The target was a Toprim domain-containing protein from Candidatus Thermoplasmatota: MERQELLEALGKGLREVDAVVVEGARDEEALRSLFPWVNVVRLNTGRDMVSLAEELSSLYARILVLTDFDRKGRILGRRLSHLLRSMGVAVDDALRREFASLGLVHVEELPAVIERITTQ

The starting binder was a nanobody, numbered here sequentially along its chain: QVQLQESGGGLVQAGGSLRLSCAASGSTSSIIYMGWYRQAPGKEREQVAGINYKGNTNYADSVKGRFTISRDNDTVYLQMNSLKPEDTAVYYCAAIDYEMWLLLGKPAYWGQGTQVTVSS

This is the structural model for those sequences.
Amino acid sequence: MERQELLEALGKGLREVDAVVVEGARDEEALRSLFPWVNVVRLNTGRDMVSLAEELSSLYARILVLTDFDRKGRILGRRLSHLLRSMGVAVDDALRREFASLGLVHVEELPAVIERITTQ
Amino acid sequence: QVQLQESGGGLVQAGGSLRLSCAASGSTSSIIYMGWYRQAPGKEREQVAGINYKGNTNYADSVKGRFTISRDNDTVYLQMNSLKPEDTAVYYCAAIDYEMWLLLGKPAYWGQGTQVTVSS
Repeated sequence: MERQELLEALGKGLREVDAVVVEGARDEEALRSLFPWVNVVRLNTGRDMVSLAEELSSLYARILVLTDFDRKGRILGRRLSHLLRSMGVAVDDALRREFASLGLVHVEELPAVIERITTQ
Repeated sequence: QVQLQESGGGLVQAGGSLRLSCAASGSTSSIIYMGWYRQAPGKEREQVAGINYKGNTNYADSVKGRFTISRDNDTVYLQMNSLKPEDTAVYYCAAIDYEMWLLLGKPAYWGQGTQVTVSS
């Protein structure tokens, strides 16, 4: 797949959400290096998850939960997604699956993963 | 085509303030993000602050609480308060046109750069 086609597909999906929640600073840096215009929020800020979900639900209608795809990241993502949905937020599971389909495990690896799968 | 015109750089003592501006002109209807990047001698260019088409802002951790980005139509401002010698750099305005981003995967338009020098 060409790099432009992949970035277009992901970028179209990212334009449809109001915010993307990632775990930490390195994840934000990675995502913003490819999609500088995306509104990114960090999960790992010392705030409890309920308080963060309440704030997000007051600001945004549609959110991508882009936590890591290892066991811990999936658990964190499910918890946050459950809270957001209970507060009326649309959680974009389909877009999360698109990122997973790249073989992505840690979100901070996204630029390297994209480069690897598009240089062949 | 989009042109970016920067202004507001200069020399200031530590603790001082500067306000940068960046006016976009030309075919601006597809601009989805405008931001500021900086580059100190011998260092890589780094993102400082940006604002997207929905009004969401982002900041590098090193400038949070000191710098404020704002937009009025096609002009973006960077208010830089509590300046430190480590903020010394050439500051560049950049814009992402969505159609060009689909082709290039990066900002298509850059200003000429404006020097900010913070003396101790």

Nothing was measured experimentally, so every structure and binding effect is a computational prediction.

The first step was L103K, in the binder's CDR3, where Leu103 only grazed the target's Gln4. In the presence of L103K, predicted binding appeared enhanced, and this variant became the current lead. The lysine made equally little contact with Gln4, so the contacts did not explain the gain.

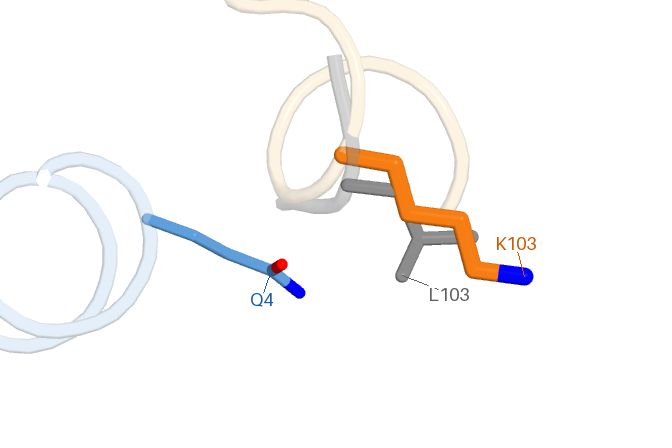
L103K beside target Gln4, with the old side chain gray, the new one orange and target residues blue. In every panel, a dashed line is a polar contact in that particular model; the text goes by what most predictions agree on, which may be fewer bonds.

Next came Y98I, also in CDR3, where Tyr98 lay against Arg15 on a target helix. The Y98I variant was expected to show weaker binding than the current lead and was set aside. Isoleucine still reached Arg15, but probably covered it less well than a flat aromatic ring.

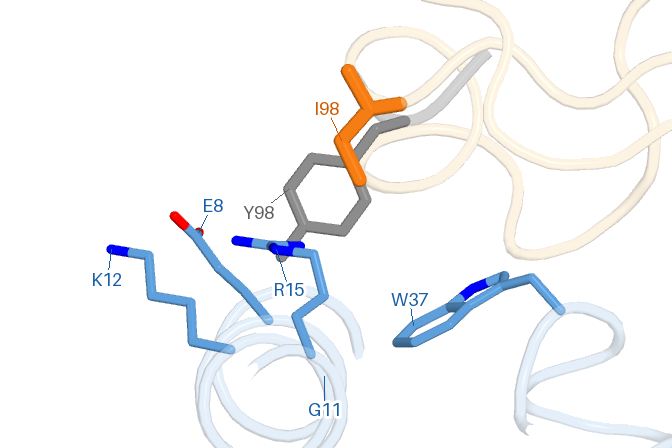
Y98I among target Glu8, Gly11, Lys12, Arg15 and Trp37.

In CDR2, N52T replaced an asparagine that rested against target Trp37 and hydrogen-bonded to its backbone. Introducing N52T decreased the predicted affinity, so Asn52 stayed. Threonine merely brushed target Trp37 and Asn39, and binder Tyr33 lost touch with target Pro36. The shorter, branched side chain likely could not reproduce the amide's hydrogen bond.

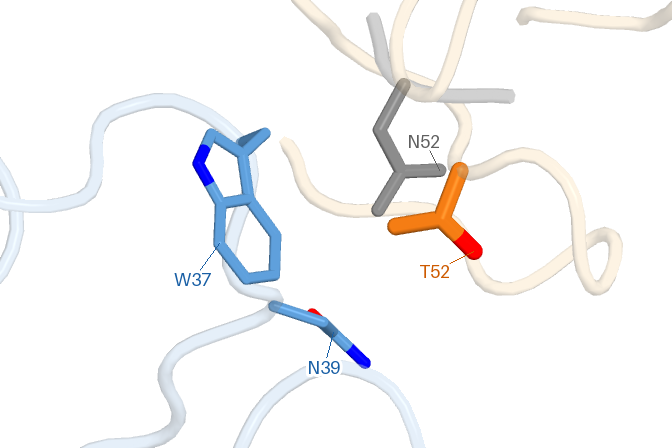
N52T beside target Trp37 and Asn39.

Y98W then exchanged the tyrosine lying against target Arg15 for tryptophan. Computationally, the binder carrying Y98W bound very favorably compared with the current lead and replaced it, keeping L103K. Trp98 spanned target Lys12, Arg15 and Trp37. Hydrogen bonds also appeared from binder Tyr53 to Arg15, and from the backbones of binder Trp101 and Gly105 to target Gln4. The larger ring system plausibly bridged the helix and the Trp37 loop, which neither tyrosine nor isoleucine had done.

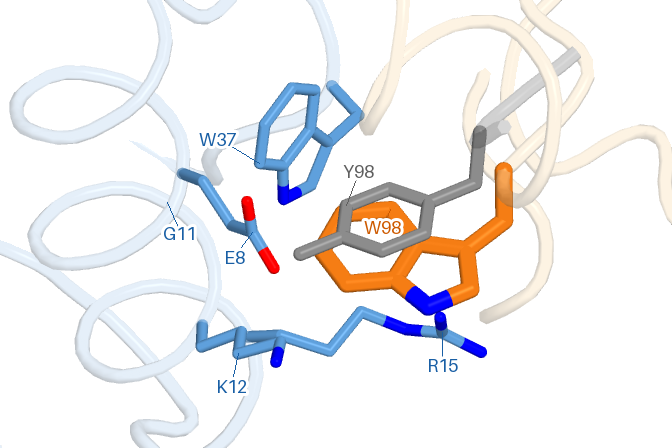
Y98W among target Glu8, Gly11, Lys12, Arg15 and Trp37.

I96T altered a CDR3 isoleucine that sat against Pro36 in that target loop. Relative to the current lead, I96T seemed to disfavor complex formation in the model, and it was dropped. Threonine held no lasting target contact, which suggested that a smaller, more polar side chain suited the nonpolar proline ring poorly.

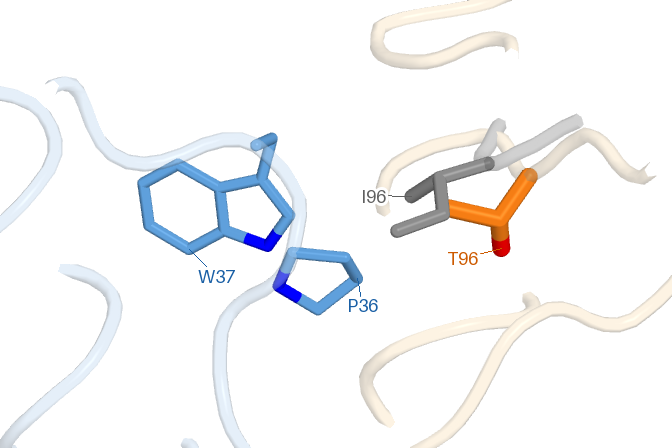
I96T beside target Pro36 and Trp37.

W101F reduced the size of a CDR3 ring that touched target Leu7, Gly11, Phe35 and Trp37. With W101F, the modelled binder appeared to bind about as tightly, and Trp101 remained. Phenylalanine gave up Leu7 and Gly11 but kept Phe35, Trp37 and the backbone hydrogen bond to target Gln4. A single ring against the two target aromatics was apparently enough.

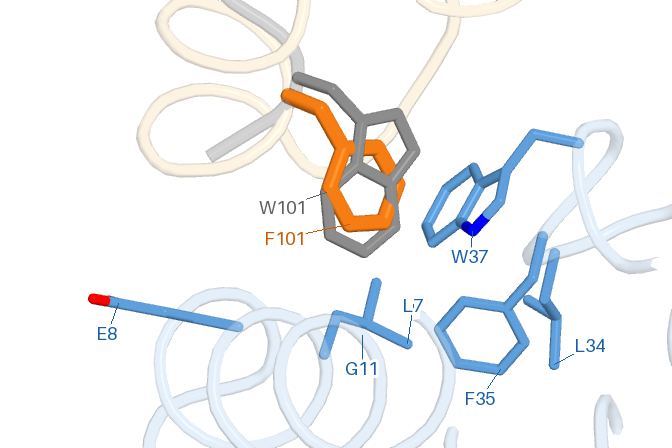
W101F among target Leu7, Gly11, Phe35 and Trp37.

W101S took the ring out of that same hydrophobic patch altogether. In the presence of W101S, predicted binding appeared greatly diminished, and the mutation was discarded. Serine touched only target Trp37, the binder shifted its position, and its Tyr53 and Trp98 lost contact with target Arg15 and Lys12, respectively. Taken with the phenylalanine result, this suggested that aromatic bulk here anchored the wider interface.

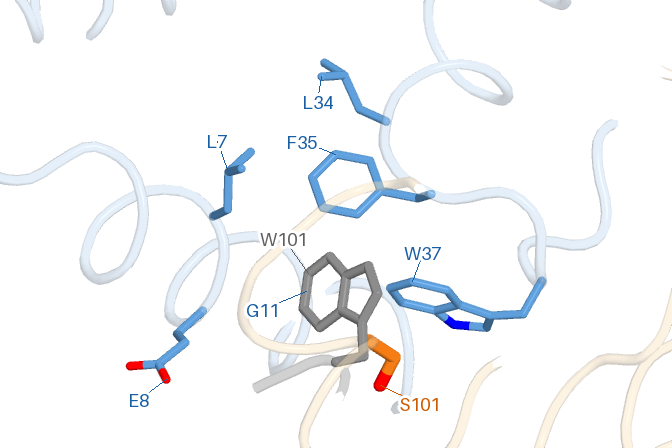
W101S among target Leu7, Gly11, Phe35 and Trp37.

Further along CDR3, G105D replaced a glycine whose backbone hydrogen-bonded to target Gln4. The G105D variant was predicted to bind more weakly than the current lead and was not kept. Aspartate found no stable partner, and binder Trp101 also lost its bond to Gln4, although binder Leu104 now touched target Gln4 and Leu7. An unpaired charge may have forced the loop to adjust.

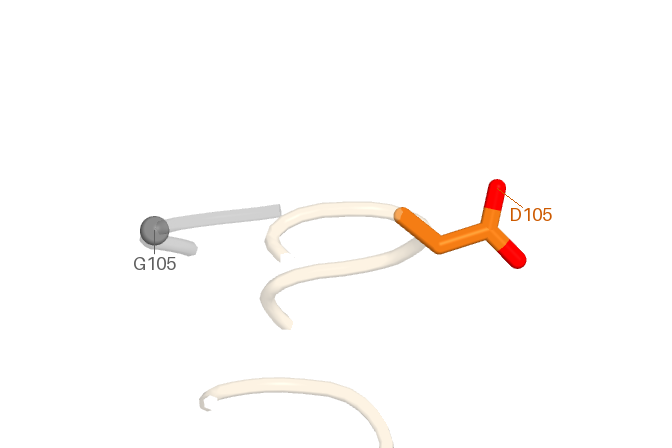
G105D with the old binder overlaid on the new pose and no target residue near enough to draw.

G105A put only a methyl group on the same Gln4-bonded glycine. Introducing G105A left the computed affinity essentially unchanged, so Gly105 stayed. Alanine met target Leu7, while binder positions 101 and 105 lost their backbone bonds to Gln4. The small nonpolar contact perhaps offset those losses in a way aspartate could not.

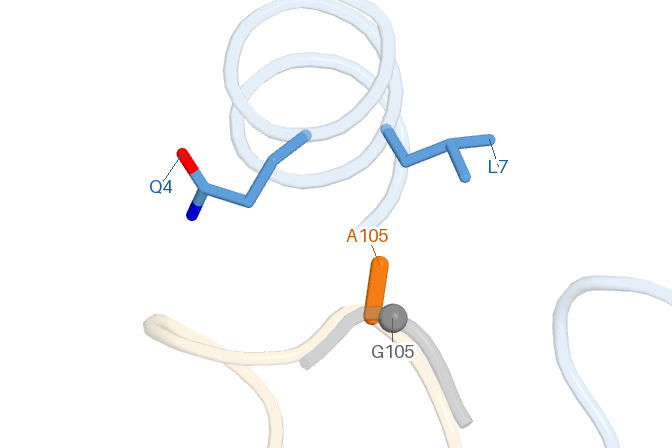
G105A beside target Gln4 and Leu7.

The next step, Y33R, moved to CDR1, where Tyr33 lay across target Pro36 and Trp37. Computationally, the binder carrying Y33R bound very unfavorably compared with the current lead and was rejected. Arginine retained Trp37 but lost Pro36 and came close to target Arg32. Repulsion between the positive charges probably compounded the loss of the ring.

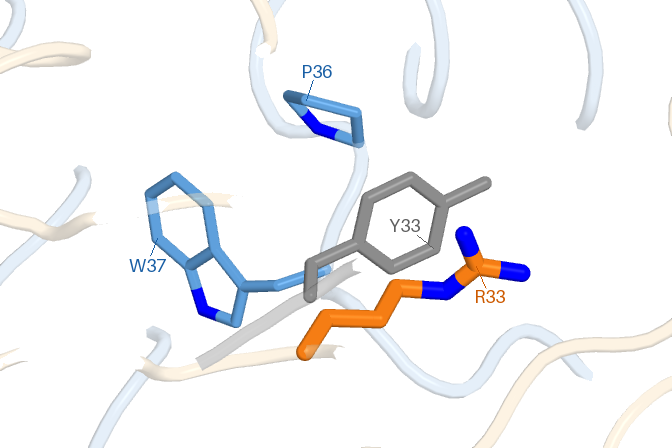
Y33R beside target Pro36 and Trp37.

N58Q lengthened a CDR2 side chain that leaned on target Arg32. Relative to the current lead, N58Q seemed to leave predicted complex formation unaffected, and it was not adopted. Glutamine kept that contact and added hydrogen bonds to target Asn39 and the backbone of Val40. These may only have repaid the cost of taking polar groups out of water.

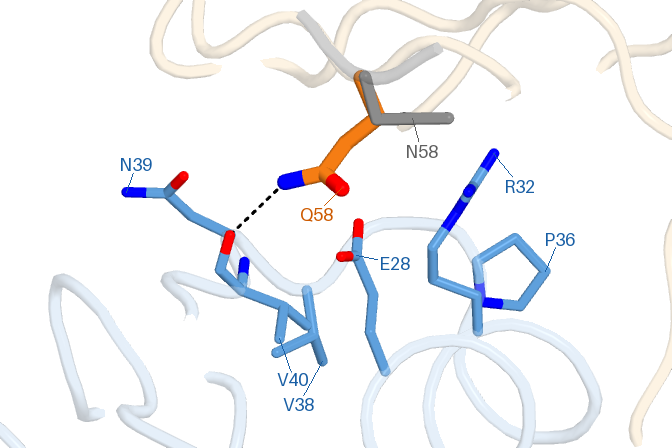
N58Q among target Glu28, Arg32, Asn39 and Val40.

Y33D placed an acid where the binder's tyrosine covered target Pro36 and Trp37. With Y33D, the modelled binder appeared to bind far less tightly, so Tyr33 remained. Aspartate touched Trp37 but not Pro36. Since both charges fared badly, the missing ring was the likeliest common cause.

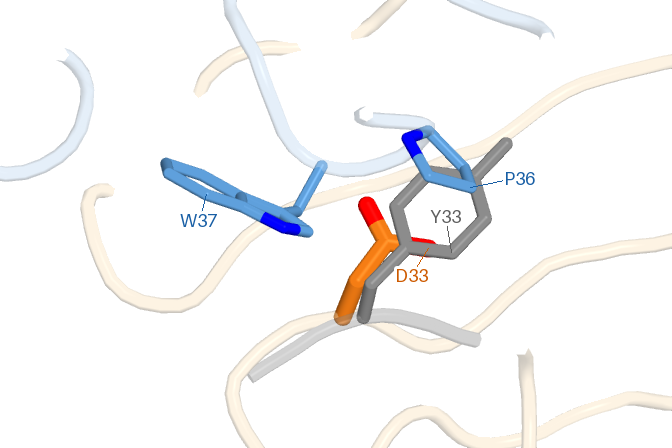
Y33D beside target Pro36 and Trp37.

Back in CDR3, L102Y replaced a leucine that contacted target Glu8 and Lys12 and bonded through its backbone to Gln4. In the presence of L102Y, predicted binding appeared diminished, and Leu102 was retained. Tyrosine left Lys12 and reached target Leu7, Phe35 and Trp37, hydrogen-bonding to Trp37 and the Leu34 backbone, while binder Tyr53 lost its hold on target Arg15. Entering the patch used by binder Trp101 may have disturbed more than the added contacts repaid.

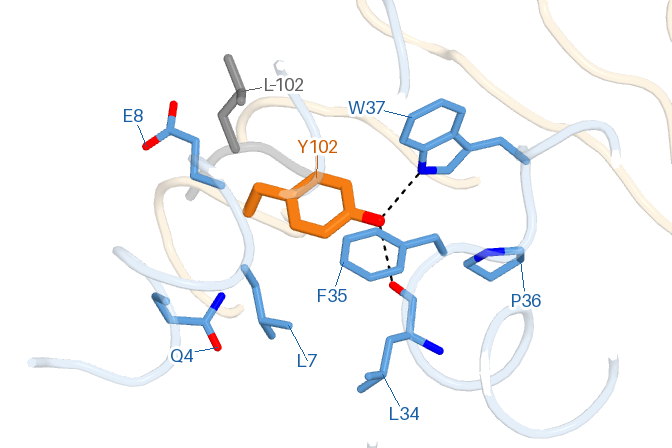
L102Y among target Gln4, Leu7, Glu8, Leu34, Phe35 and Trp37.

N58S shortened the CDR2 asparagine next to target Arg32. The N58S variant was expected to bind on par with the current lead, which stayed as it was. Serine touched and hydrogen-bonded to Arg32, and the binder's framework Gln47 bonded to that arginine's backbone. Position 58 thus seemed tolerant of neutral polar side chains of different lengths.

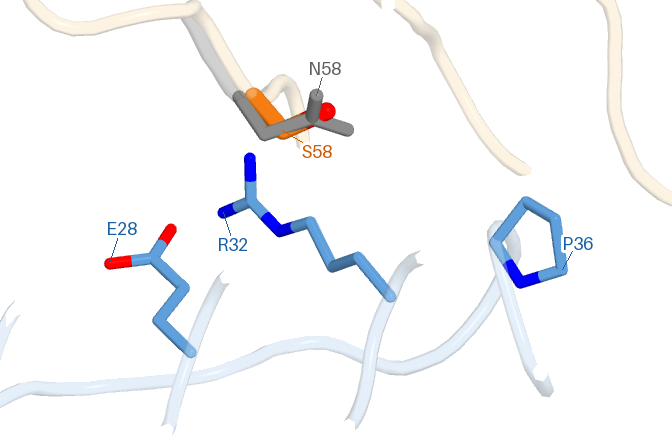
N58S near target Glu28, Arg32 and Pro36.

K54S, also in CDR2, removed a lysine that formed a salt bridge with target Asp18. Introducing K54S left the predicted affinity about the same, and the current lead kept Lys54. Serine made no persistent target contact, so the bridge probably contributed little, as is common when water competes for both charges.

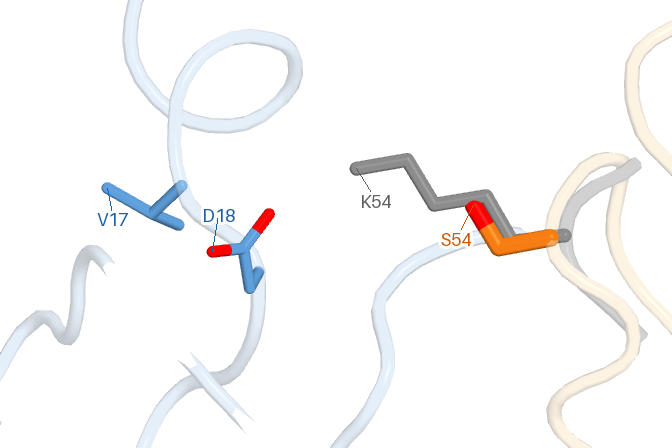
K54S beside target Val17 and Asp18.

W98K put lysine in place of the CDR3 tryptophan spanning target Lys12, Arg15 and Trp37. Computationally, the binder carrying W98K bound much less favorably than the current lead and was discarded. The new lysine settled against none of them, and binder Tyr53 lost its hydrogen bond to Arg15. A flexible positive side chain presumably offered too little surface and was repelled by the basic residues.

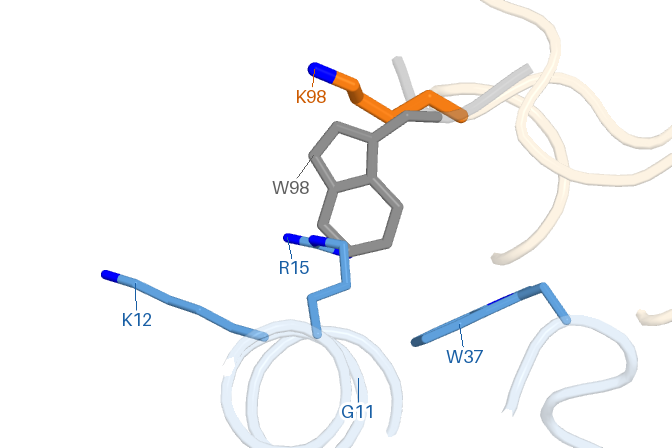
W98K among target Gly11, Lys12, Arg15 and Trp37.

Y33F removed just the hydroxyl from the CDR1 ring over target Pro36 and Trp37. Relative to the current lead, Y33F seemed to make no real difference to modelled complex formation, and Tyr33 stayed. Phenylalanine preserved both contacts, supporting the inference that the ring was what mattered.

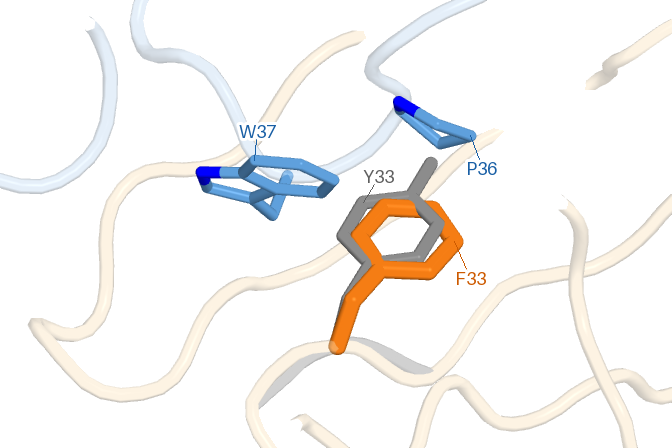
Y33F beside target Pro36 and Trp37.

Y53I changed the CDR2 tyrosine that both lay against target Arg15 and hydrogen-bonded to it. With Y53I, the binder was predicted to bind less tightly, and the mutation was dropped. Isoleucine had no consistent target contact, probably because it lacked both the reach and the hydroxyl of tyrosine.

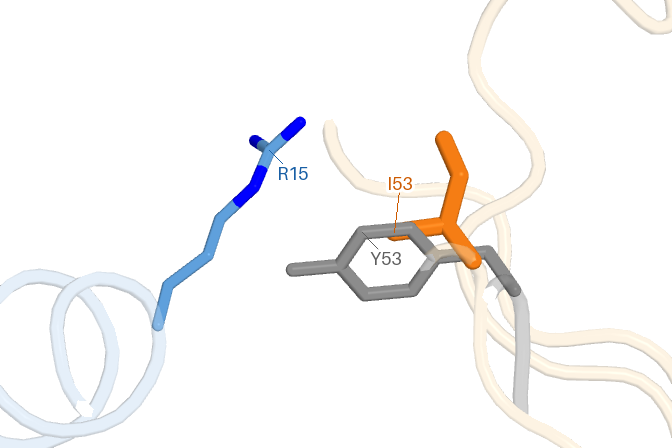
Y53I beside target Arg15.

I96Y enlarged the CDR3 residue resting on target Pro36. In the presence of I96Y, computed binding appeared diminished, so Ile96 stayed. Tyrosine still met Pro36, but binder Tyr53 and Gln47 lost contact with target Arg15 and Arg32, respectively. The ring may have been too bulky for a site that threonine had underfilled.

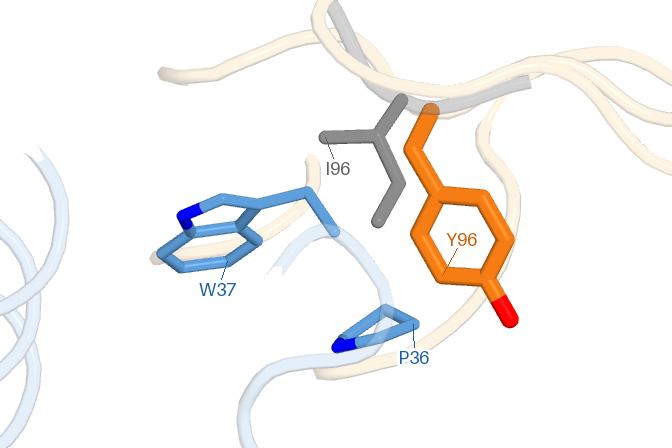
I96Y beside target Pro36 and Trp37.

The best design overall was L103K/Y98W, with a confidently modelled interface and predicted binding far better than at the start: QVQLQESGGGLVQAGGSLRLSCAASGSTSSIIYMGWYRQAPGKEREQVAGINYKGNTNYADSVKGRFTISRDNDTVYLQMNSLKPEDTAVYYCAAIDWEMWLKLGKPAYWGQGTQVTVSS

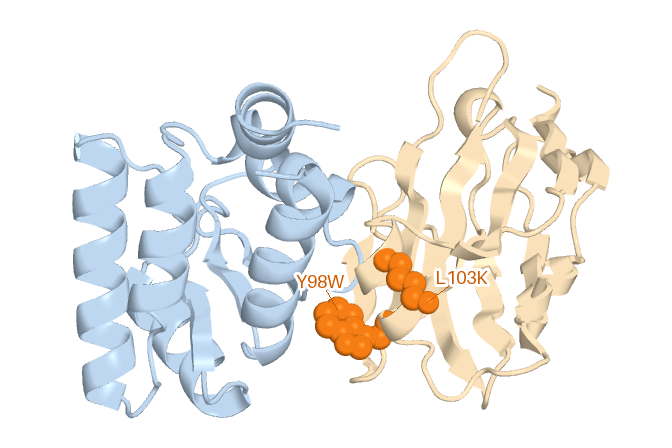
The whole final complex, with the target pale blue, the binder pale orange and the L103K/Y98W side chains as orange spheres.

So what did this target want from a binder? The predictions favored aromatic side chains around its Phe35, Pro36 and Trp37 loop and the neighboring helix bearing Lys12 and Arg15. On the binder, that meant tryptophan at 98, tryptophan or phenylalanine at 101, tyrosine or phenylalanine at 33, and tyrosine at 53. They also favored Asn52 for its bond to the target backbone, and medium-sized aliphatic residues at 96 and 102. Lysine was preferred to leucine at 103, for no reason evident in the contacts.

Binder position 54 tolerated serine, 58 serine or glutamine, and 105 alanine, all without predicted gain. The predictions argued against charge at 33, lysine or isoleucine at 98, serine at 101, aspartate at 105, threonine at 52 or 96, and tyrosine at 96 or 102. Extra contacts alone did not make a better design, especially when they came at the expense of those already holding target Arg15.